The target is a HAD family phosphatase from Bacteroidota.

Target sequence: MYRELYRPHLALIQGLGGFLRQADQSGVLMAIGSAATNFNIDFVLDNLDIRSYFNAIVGAEDVIESKPDPEVFLKGAGLLGVEPESCVVFEDVPKGAEAALNAGMSAIIVTTTHMEEEFANYPNVLFFISDYTDPRLAELF

Starting nanobody binder, numbered sequentially: EVQLVESGGGLVQTGDSLRLSCAASGSKEKFYVEAWFRQAPGKQRELVARVEDDEGMLYADFAKVRFTISRDTAKQTVYLQMSSLRPEDTAVYYCAVGTIFRVYWGQGTQVTVSS

A model of the two together, with the target as the first chain:
Amino acid sequence: MYRELYRPHLALIQGLGGFLRQADQSGVLMAIGSAATNFNIDFVLDNLDIRSYFNAIVGAEDVIESKPDPEVFLKGAGLLGVEPESCVVFEDVPKGAEAALNAGMSAIIVTTTHMEEEFANYPNVLFFISDYTDPRLAELF
Amino acid sequence: EVQLVESGGGLVQTGDSLRLSCAASGSKEKFYVEAWFRQAPGKQRELVARVEDDEGMLYADFAKVRFTISRDTAKQTVYLQMSSLRPEDTAVYYCAVGTIFRVYWGQGTQVTVSS
Repeated sequence: MYRELYRPHLALIQGLGGFLRQADQSGVLMAIGSAATNFNIDFVLDNLDIRSYFNAIVGAEDVIESKPDPEVFLKGAGLLGVEPESCVVFEDVPKGAEAALNAGMSAIIVTTTHMEEEFANYPNVLFFISDYTDPRLAELF
Repeated sequence: EVQLVESGGGLVQTGDSLRLSCAASGSKEKFYVEAWFRQAPGKQRELVARVEDDEGMLYADFAKVRFTISRDTAKQTVYLQMSSLRPEDTAVYYCAVGTIFRVYWGQGTQVTVSS
């Protein structure tokens, strides 16, 4: 029961597997920056079989400050060895978009739980996607 | 880098209209979002309106009826048409442009609405 609840919700984001595959083939470095515990992050990545795409994982135990503090994303960029302005953050909540702004990073919002108006004050939000099949994502490669 | 220059501000009376312009120059980065923000004395900066690359538009509640954002891609200029101005619209108005690399800001243009 518990596993099915996690897997069905994440699997409903269409196109994630294809997007991750395209990013990997293009040489794009990818990291997880999440407020979730490392146990929960590991559970999701392993159940979706996508762990190998990520070069770094930053979870709740890896940071002192929570979003909208940029620590989680700056630590991710540091582990990847890239500058913040080379990073695009995928988020679905306003505090995450704010954290990306504070990190000097652009953001793309996945519209799963929040309305677009909730992101109005974050000019680093480039556009909104309903899933990972959006053709604008090709511009990232 | 991109440079943004706002113009069109000034002193006007309640009920007047103004058109603000923001001209972009410099490097040829793709603009994903172009926006107007404003900041009144002692207040936090707030969105007025934004337009996305796909022409999607978002207005703050106070702006939905009275203000219109538009752009001229050939001139690399974004506009804010303000109508039925009120004293509470008095603020410094800032242009902002979001690119994949960073947000660029103009220096602002003062709008003062007298009663």

All structures and binding outcomes here are computational predictions, and none has been measured.

## Round 1: R50K

The binder's Arg50, in CDR2, hydrogen-bonds to the backbone of target Val125. Does R50K hurt binding?

Prediction: No, binding is essentially unchanged, and the starting design remains the baseline. Lys50 loses the bond and only grazes target Phe119 and Phe128, suggesting that this bond is dispensable.

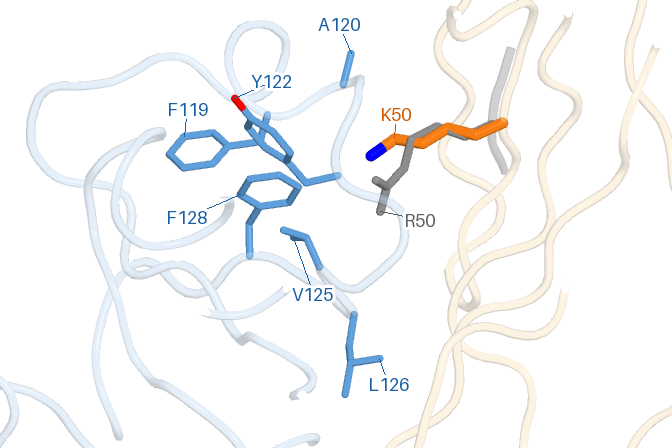
R50K near target Phe119, Val125 and Phe128, with the old side chain gray, the new one orange and target residues blue. The close-ups each come from a single predicted structure, whose polar contacts are dashed; only those that persist from model to model count as bonds in the text.

## Round 2: D54E and I100F

Binder Asp54 forms a salt bridge with target Arg136. Ile100, in CDR3, rests against target Val88 and Leu126 and makes a backbone hydrogen bond to Ser106. Is D54E with I100F a gain, a loss or neutral?

Prediction: A loss, so the baseline stays. The variant has no reliable pose, so contacts cannot explain why.

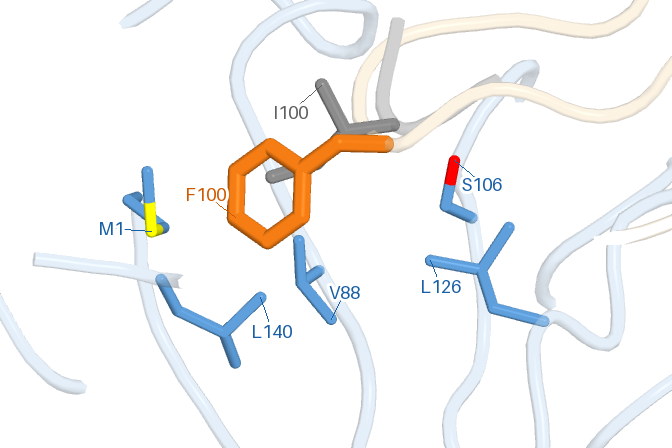
I100F near target Val88, Ser106 and Leu126.

## Round 3: G56S and V103P

Binder Gly56 has no lasting target contact, while Val103, in CDR3, lies against target Pro123 and Asn124. Is G56S with V103P beneficial?

Prediction: Yes, and both join the baseline. Ser56 makes no lasting contact either, and Pro103 keeps only target Pro123. Stiffer loops may help, but neither substitution is tested alone.

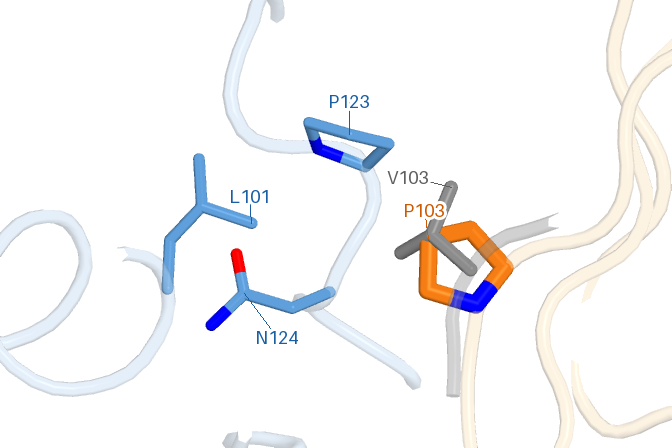
V103P beside target Pro123 and Asn124.

## Round 4: L58Y and G98M

Binder Leu58, in CDR2, sits against target Glu117 and Ala120, and Gly98, in CDR3, brushes target Leu126. With L58Y and G98M, is binding more or less avid?

Prediction: Far less avid, and neither is kept. No dependable pose emerges. Both substitutions add bulk, so crowding is one possible cause.

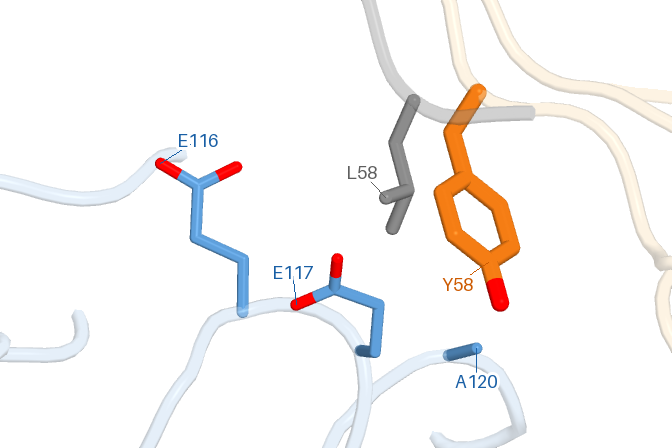
L58Y near target Glu116, Glu117 and Ala120.

## Round 5: D54L and L58H

Binder Asp54 pairs with target Arg136, and binder Leu58 meets target Glu117 and Ala120. Which binds more tightly, the variant with D54L and L58H or the baseline?

Prediction: The baseline, which stays. Leu54 loses steady contact, His58 retains only target Glu117, and a salt bridge from binder Glu52 to Arg136 also disappears. Losing both partners of Arg136 may be costly, as may a polar ring at position 58.

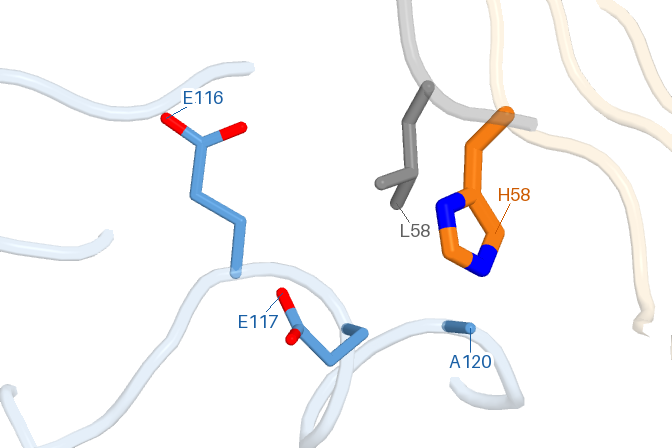
L58H near target Glu116, Glu117 and Ala120.

## Round 6: D54T and L58I

Binder Asp54 and Leu58 start with those same contacts. Does D54T with L58I hurt binding?

Prediction: No, it is about the same, and the baseline stands. Thr54 only skims target Arg136, while Ile58 settles against target Glu116. The Asp54 salt bridge seems expendable, and isoleucine may suffice because it stays aliphatic.

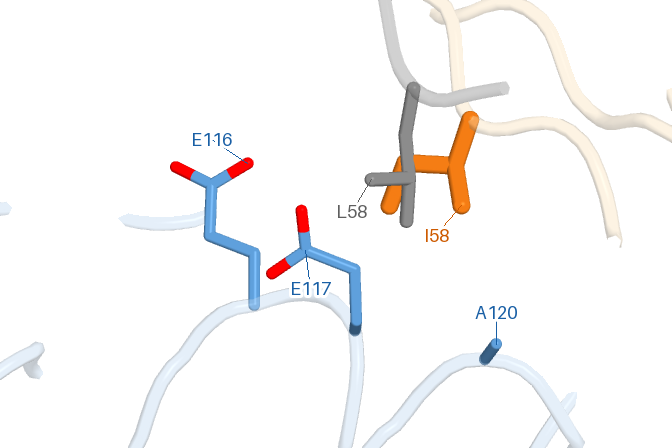
L58I near target Glu116, Glu117 and Ala120.

## Round 7: F101R

Binder Phe101, in CDR3, makes only glancing contact with target Glu85 and Gly104. Is F101R a gain, a loss or neutral?

Prediction: A large gain, and it enters the baseline. Arg101 lies against target Glu85 and forms a salt bridge with it, while binder Phe37 regains contact with target Pro123. A flexible polar side chain probably suits this acidic spot better than a poorly buried aromatic ring.

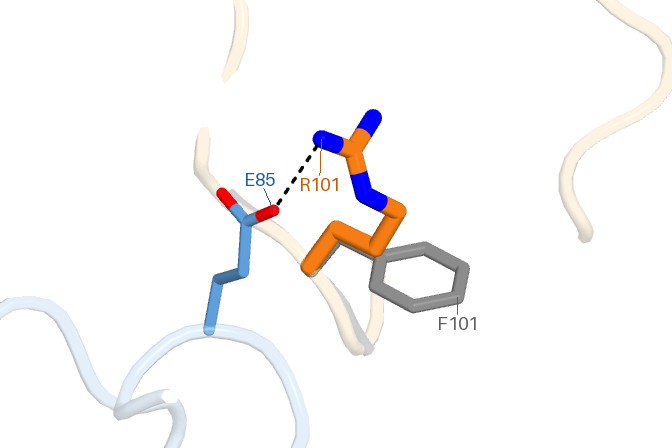
F101R beside target Glu85.

## Round 8: D53R and M57T

In CDR2, Asp53 sits near the similarly charged target Glu139, and Met57 has no persistent target contact. Can D53R with M57T be considered beneficial?

Prediction: Yes, and both are carried forward. Arg53 takes over a salt bridge to Glu139 from binder Lys30, which now bonds to that residue's backbone. Thr57 makes no persistent contact. Relief of charge repulsion is a plausible reason, though the two substitutions are not separated.

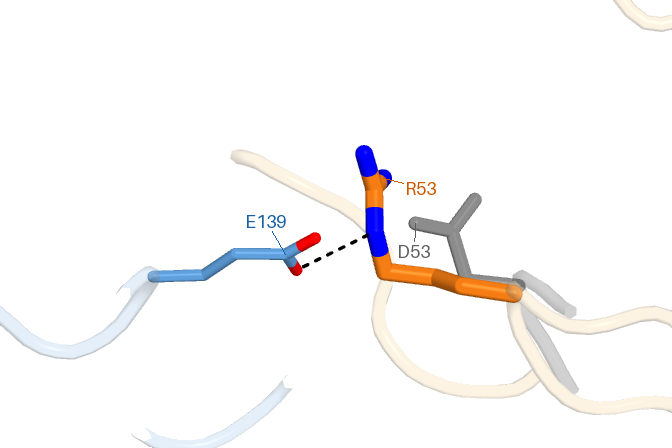
D53R beside target Glu139.

## Round 9: I100L

Binder Ile100 contacts target Val88 and has a backbone hydrogen bond to Ser106. Does the I100L variant bind more or less avidly?

Prediction: About equally, so Ile100 stays. Leu100 gives up Val88 but keeps the backbone bond, suggesting that the side chain's branching matters little.

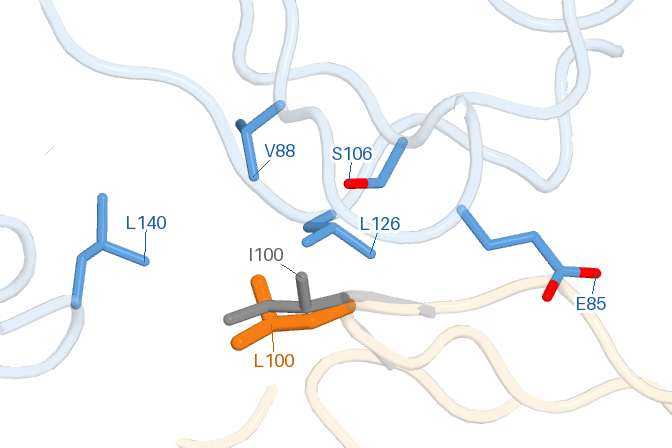
I100L near target Val88 and Ser106.

## Round 10: F31I and V33Y

In CDR1, Phe31 has no stable target contact, and Val33 just reaches target Val125 and Leu126. Which binds more tightly, the variant with F31I and V33Y or the baseline?

Prediction: The variant, which becomes the baseline. Tyr33 lies across target Pro123, Val125 and Leu126 and hydrogen-bonds to the Pro123 backbone, while Ile31 remains unengaged. The ring plausibly covers a hydrophobic patch that valine is too short to fill, although F31I may contribute.

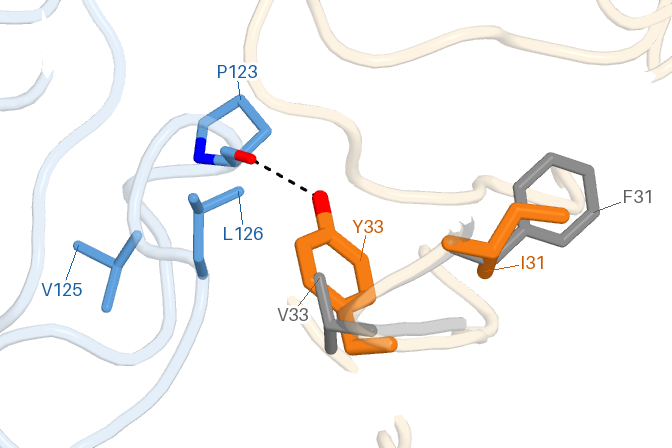
V33Y and F31I with target Pro123, Val125 and Leu126.

## Round 11: R53H and R101K

Binder Arg53 and Arg101 form salt bridges with target Glu139 and Glu85, respectively. Does R53H with R101K hurt binding?

Prediction: No, it barely changes, and the baseline is retained. Lys101 preserves the Glu85 bridge. His53 only brushes Glu139, which pairs with binder Lys30 again. Avoiding an acid at position 53 may matter more than having arginine.

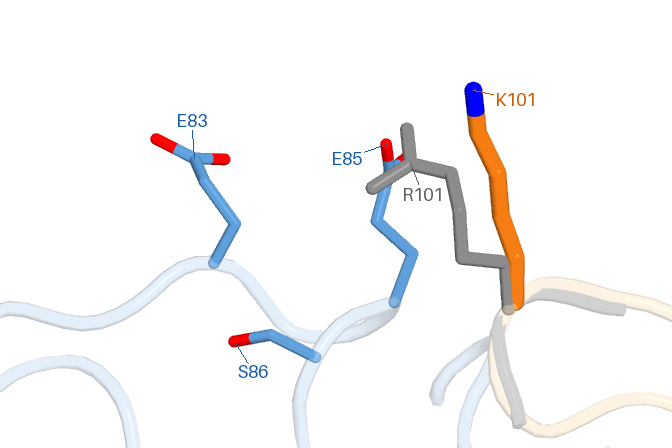
R101K near target Glu83, Glu85 and Ser86.

## Round 12: Y32N and S56R

Binder Tyr32, in CDR1, nestles against target Leu126, Phe127 and Leu140, while binder Ser56 grazes target Arg136. Is Y32N with S56R a gain, a loss or neutral?

Prediction: A large loss, and both are dropped. The binder shifts, and Asn32 makes only faint contacts. Arg56 gains a salt bridge with target Glu116. Losing the ring's hydrophobic packing is a likely cause, but Arg56 could also pull the binder out of position.

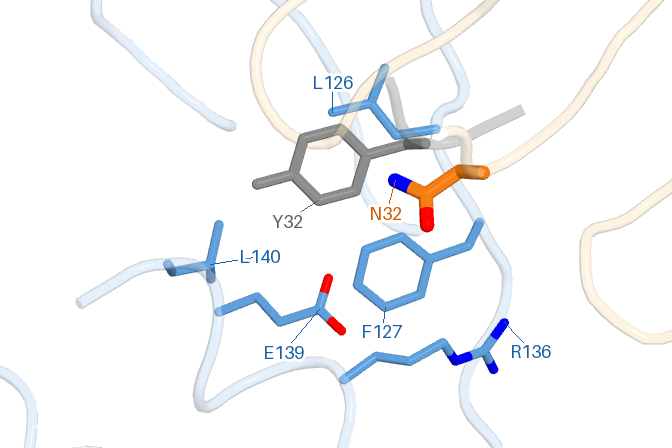
Y32N near target Leu126, Phe127 and Leu140.

## Round 13: Y33V and E52M

Binder Tyr33 covers target Pro123, Val125 and Leu126. Glu52, in CDR2, touches target Phe127 and pairs with Arg136. Is Y33V with E52M beneficial?

Prediction: No, it is detrimental, and the baseline holds. Val33 loses the hydrogen bond to Pro123 and most of the packing, while Met52 meets target Phe128 and cannot form a salt bridge. Either loss could be responsible.

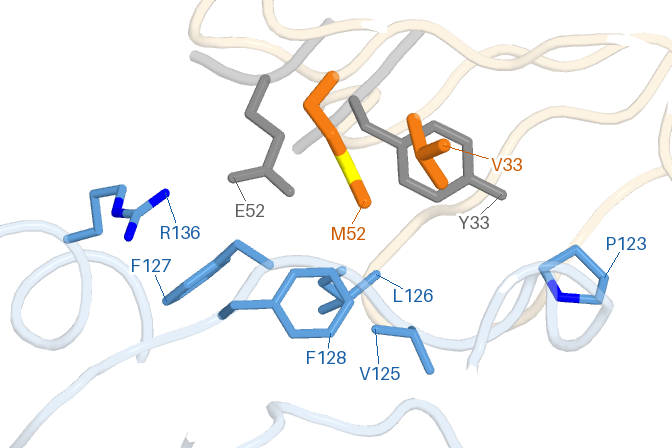
E52M and Y33V with target Pro123, Val125, Phe128 and Arg136.

## Round 14: R50Y

Binder Arg50 now hydrogen-bonds to the backbone of target Val125 and Leu126. Does the R50Y variant bind more or less avidly?

Prediction: Far less avidly, so Arg50 stays. There is no trustworthy pose to inspect. Since lysine is tolerated in round 1, the trouble may be the rigid ring or the missing positive charge.

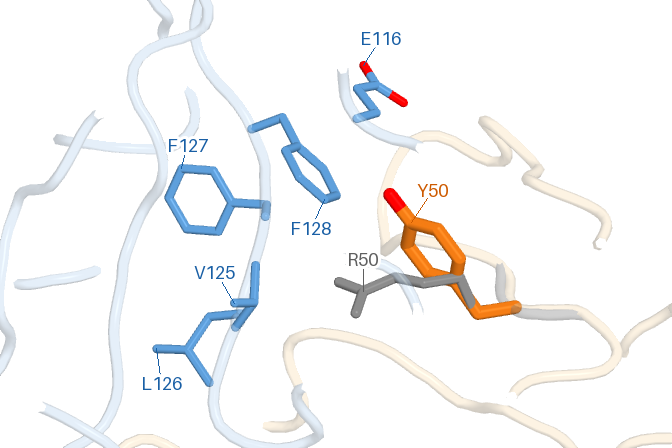
R50Y laid onto the baseline's pose, near target Val125, Leu126 and Phe128.

## Round 15: D54Q and R101Q

Binder Asp54 pairs with target Arg136, and binder Arg101 with target Glu85. Which binds more tightly, the variant with D54Q and R101Q or the baseline?

Prediction: Neither; they look equivalent, and the baseline remains. Both salt bridges vanish, with Gln54 still against Arg136 and Gln101 skimming target Glu85 and Gly104. Round 7's gain may therefore owe more to replacing phenylalanine with a polar residue than to charge pairing.

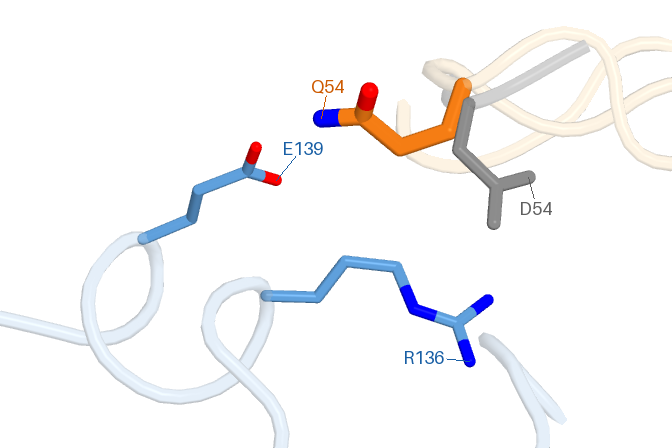
D54Q near target Arg136 and Glu139.

## Round 16: Y32F

Binder Tyr32 rests on target Leu126, Phe127 and Leu140. Does Y32F hurt binding?

Prediction: No, it is essentially unchanged, and Tyr32 is kept. Phe32 holds the same contacts and adds target Glu139, suggesting that the hydroxyl is unnecessary.

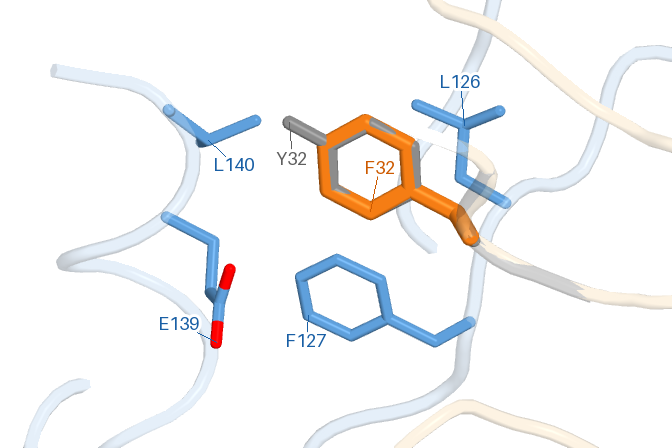
Y32F near target Leu126, Phe127, Glu139 and Leu140.

## What does this target want from a binder?

The best design carries F31I, V33Y, D53R, G56S, M57T, F101R and V103P, and is predicted to bind far better than the start.

Final sequence: EVQLVESGGGLVQTGDSLRLSCAASGSKEKIYYEAWFRQAPGKQRELVARVERDESTLYADFAKVRFTISRDTAKQTVYLQMSSLRPEDTAVYYCAVGTIRRPYWGQGTQVTVSS

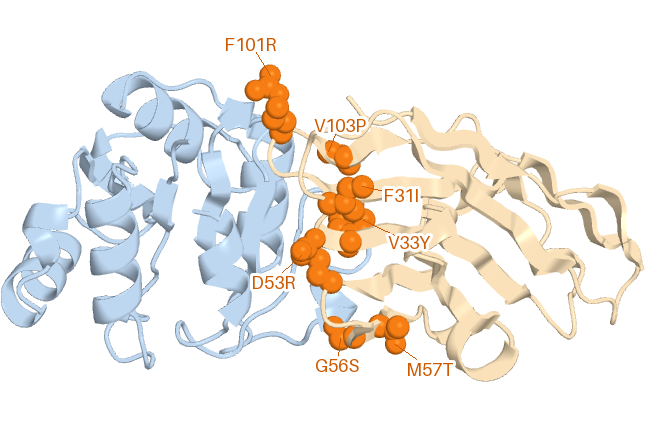
The final complex, with the target pale blue, the binder pale orange and side chains that differ from the start as orange spheres.

The predictions favor aromatic rings on the target's hydrophobic stretch from Pro123 to Phe127: tyrosine or phenylalanine at binder position 32, and tyrosine at 33. Position 50 suits a long, basic side chain beside the target's strand, while 58 and 100 suit leucine or isoleucine. Binder Phe37, Pro103 and Trp105 gather around target Pro123.

Around this core, they favor a polar or basic residue at 101 facing target Glu85, a non-acidic one at 53 facing Glu139, and probably glutamate at 52 facing Arg136. The salt bridges from 53, 54 and 101 appear replaceable.

The predictions argue against tyrosine at 50 and phenylalanine at 101. Removing the rings at 32 or 33, or adding rings at 58 or 100, also looks unfavorable, though that evidence comes only from paired substitutions.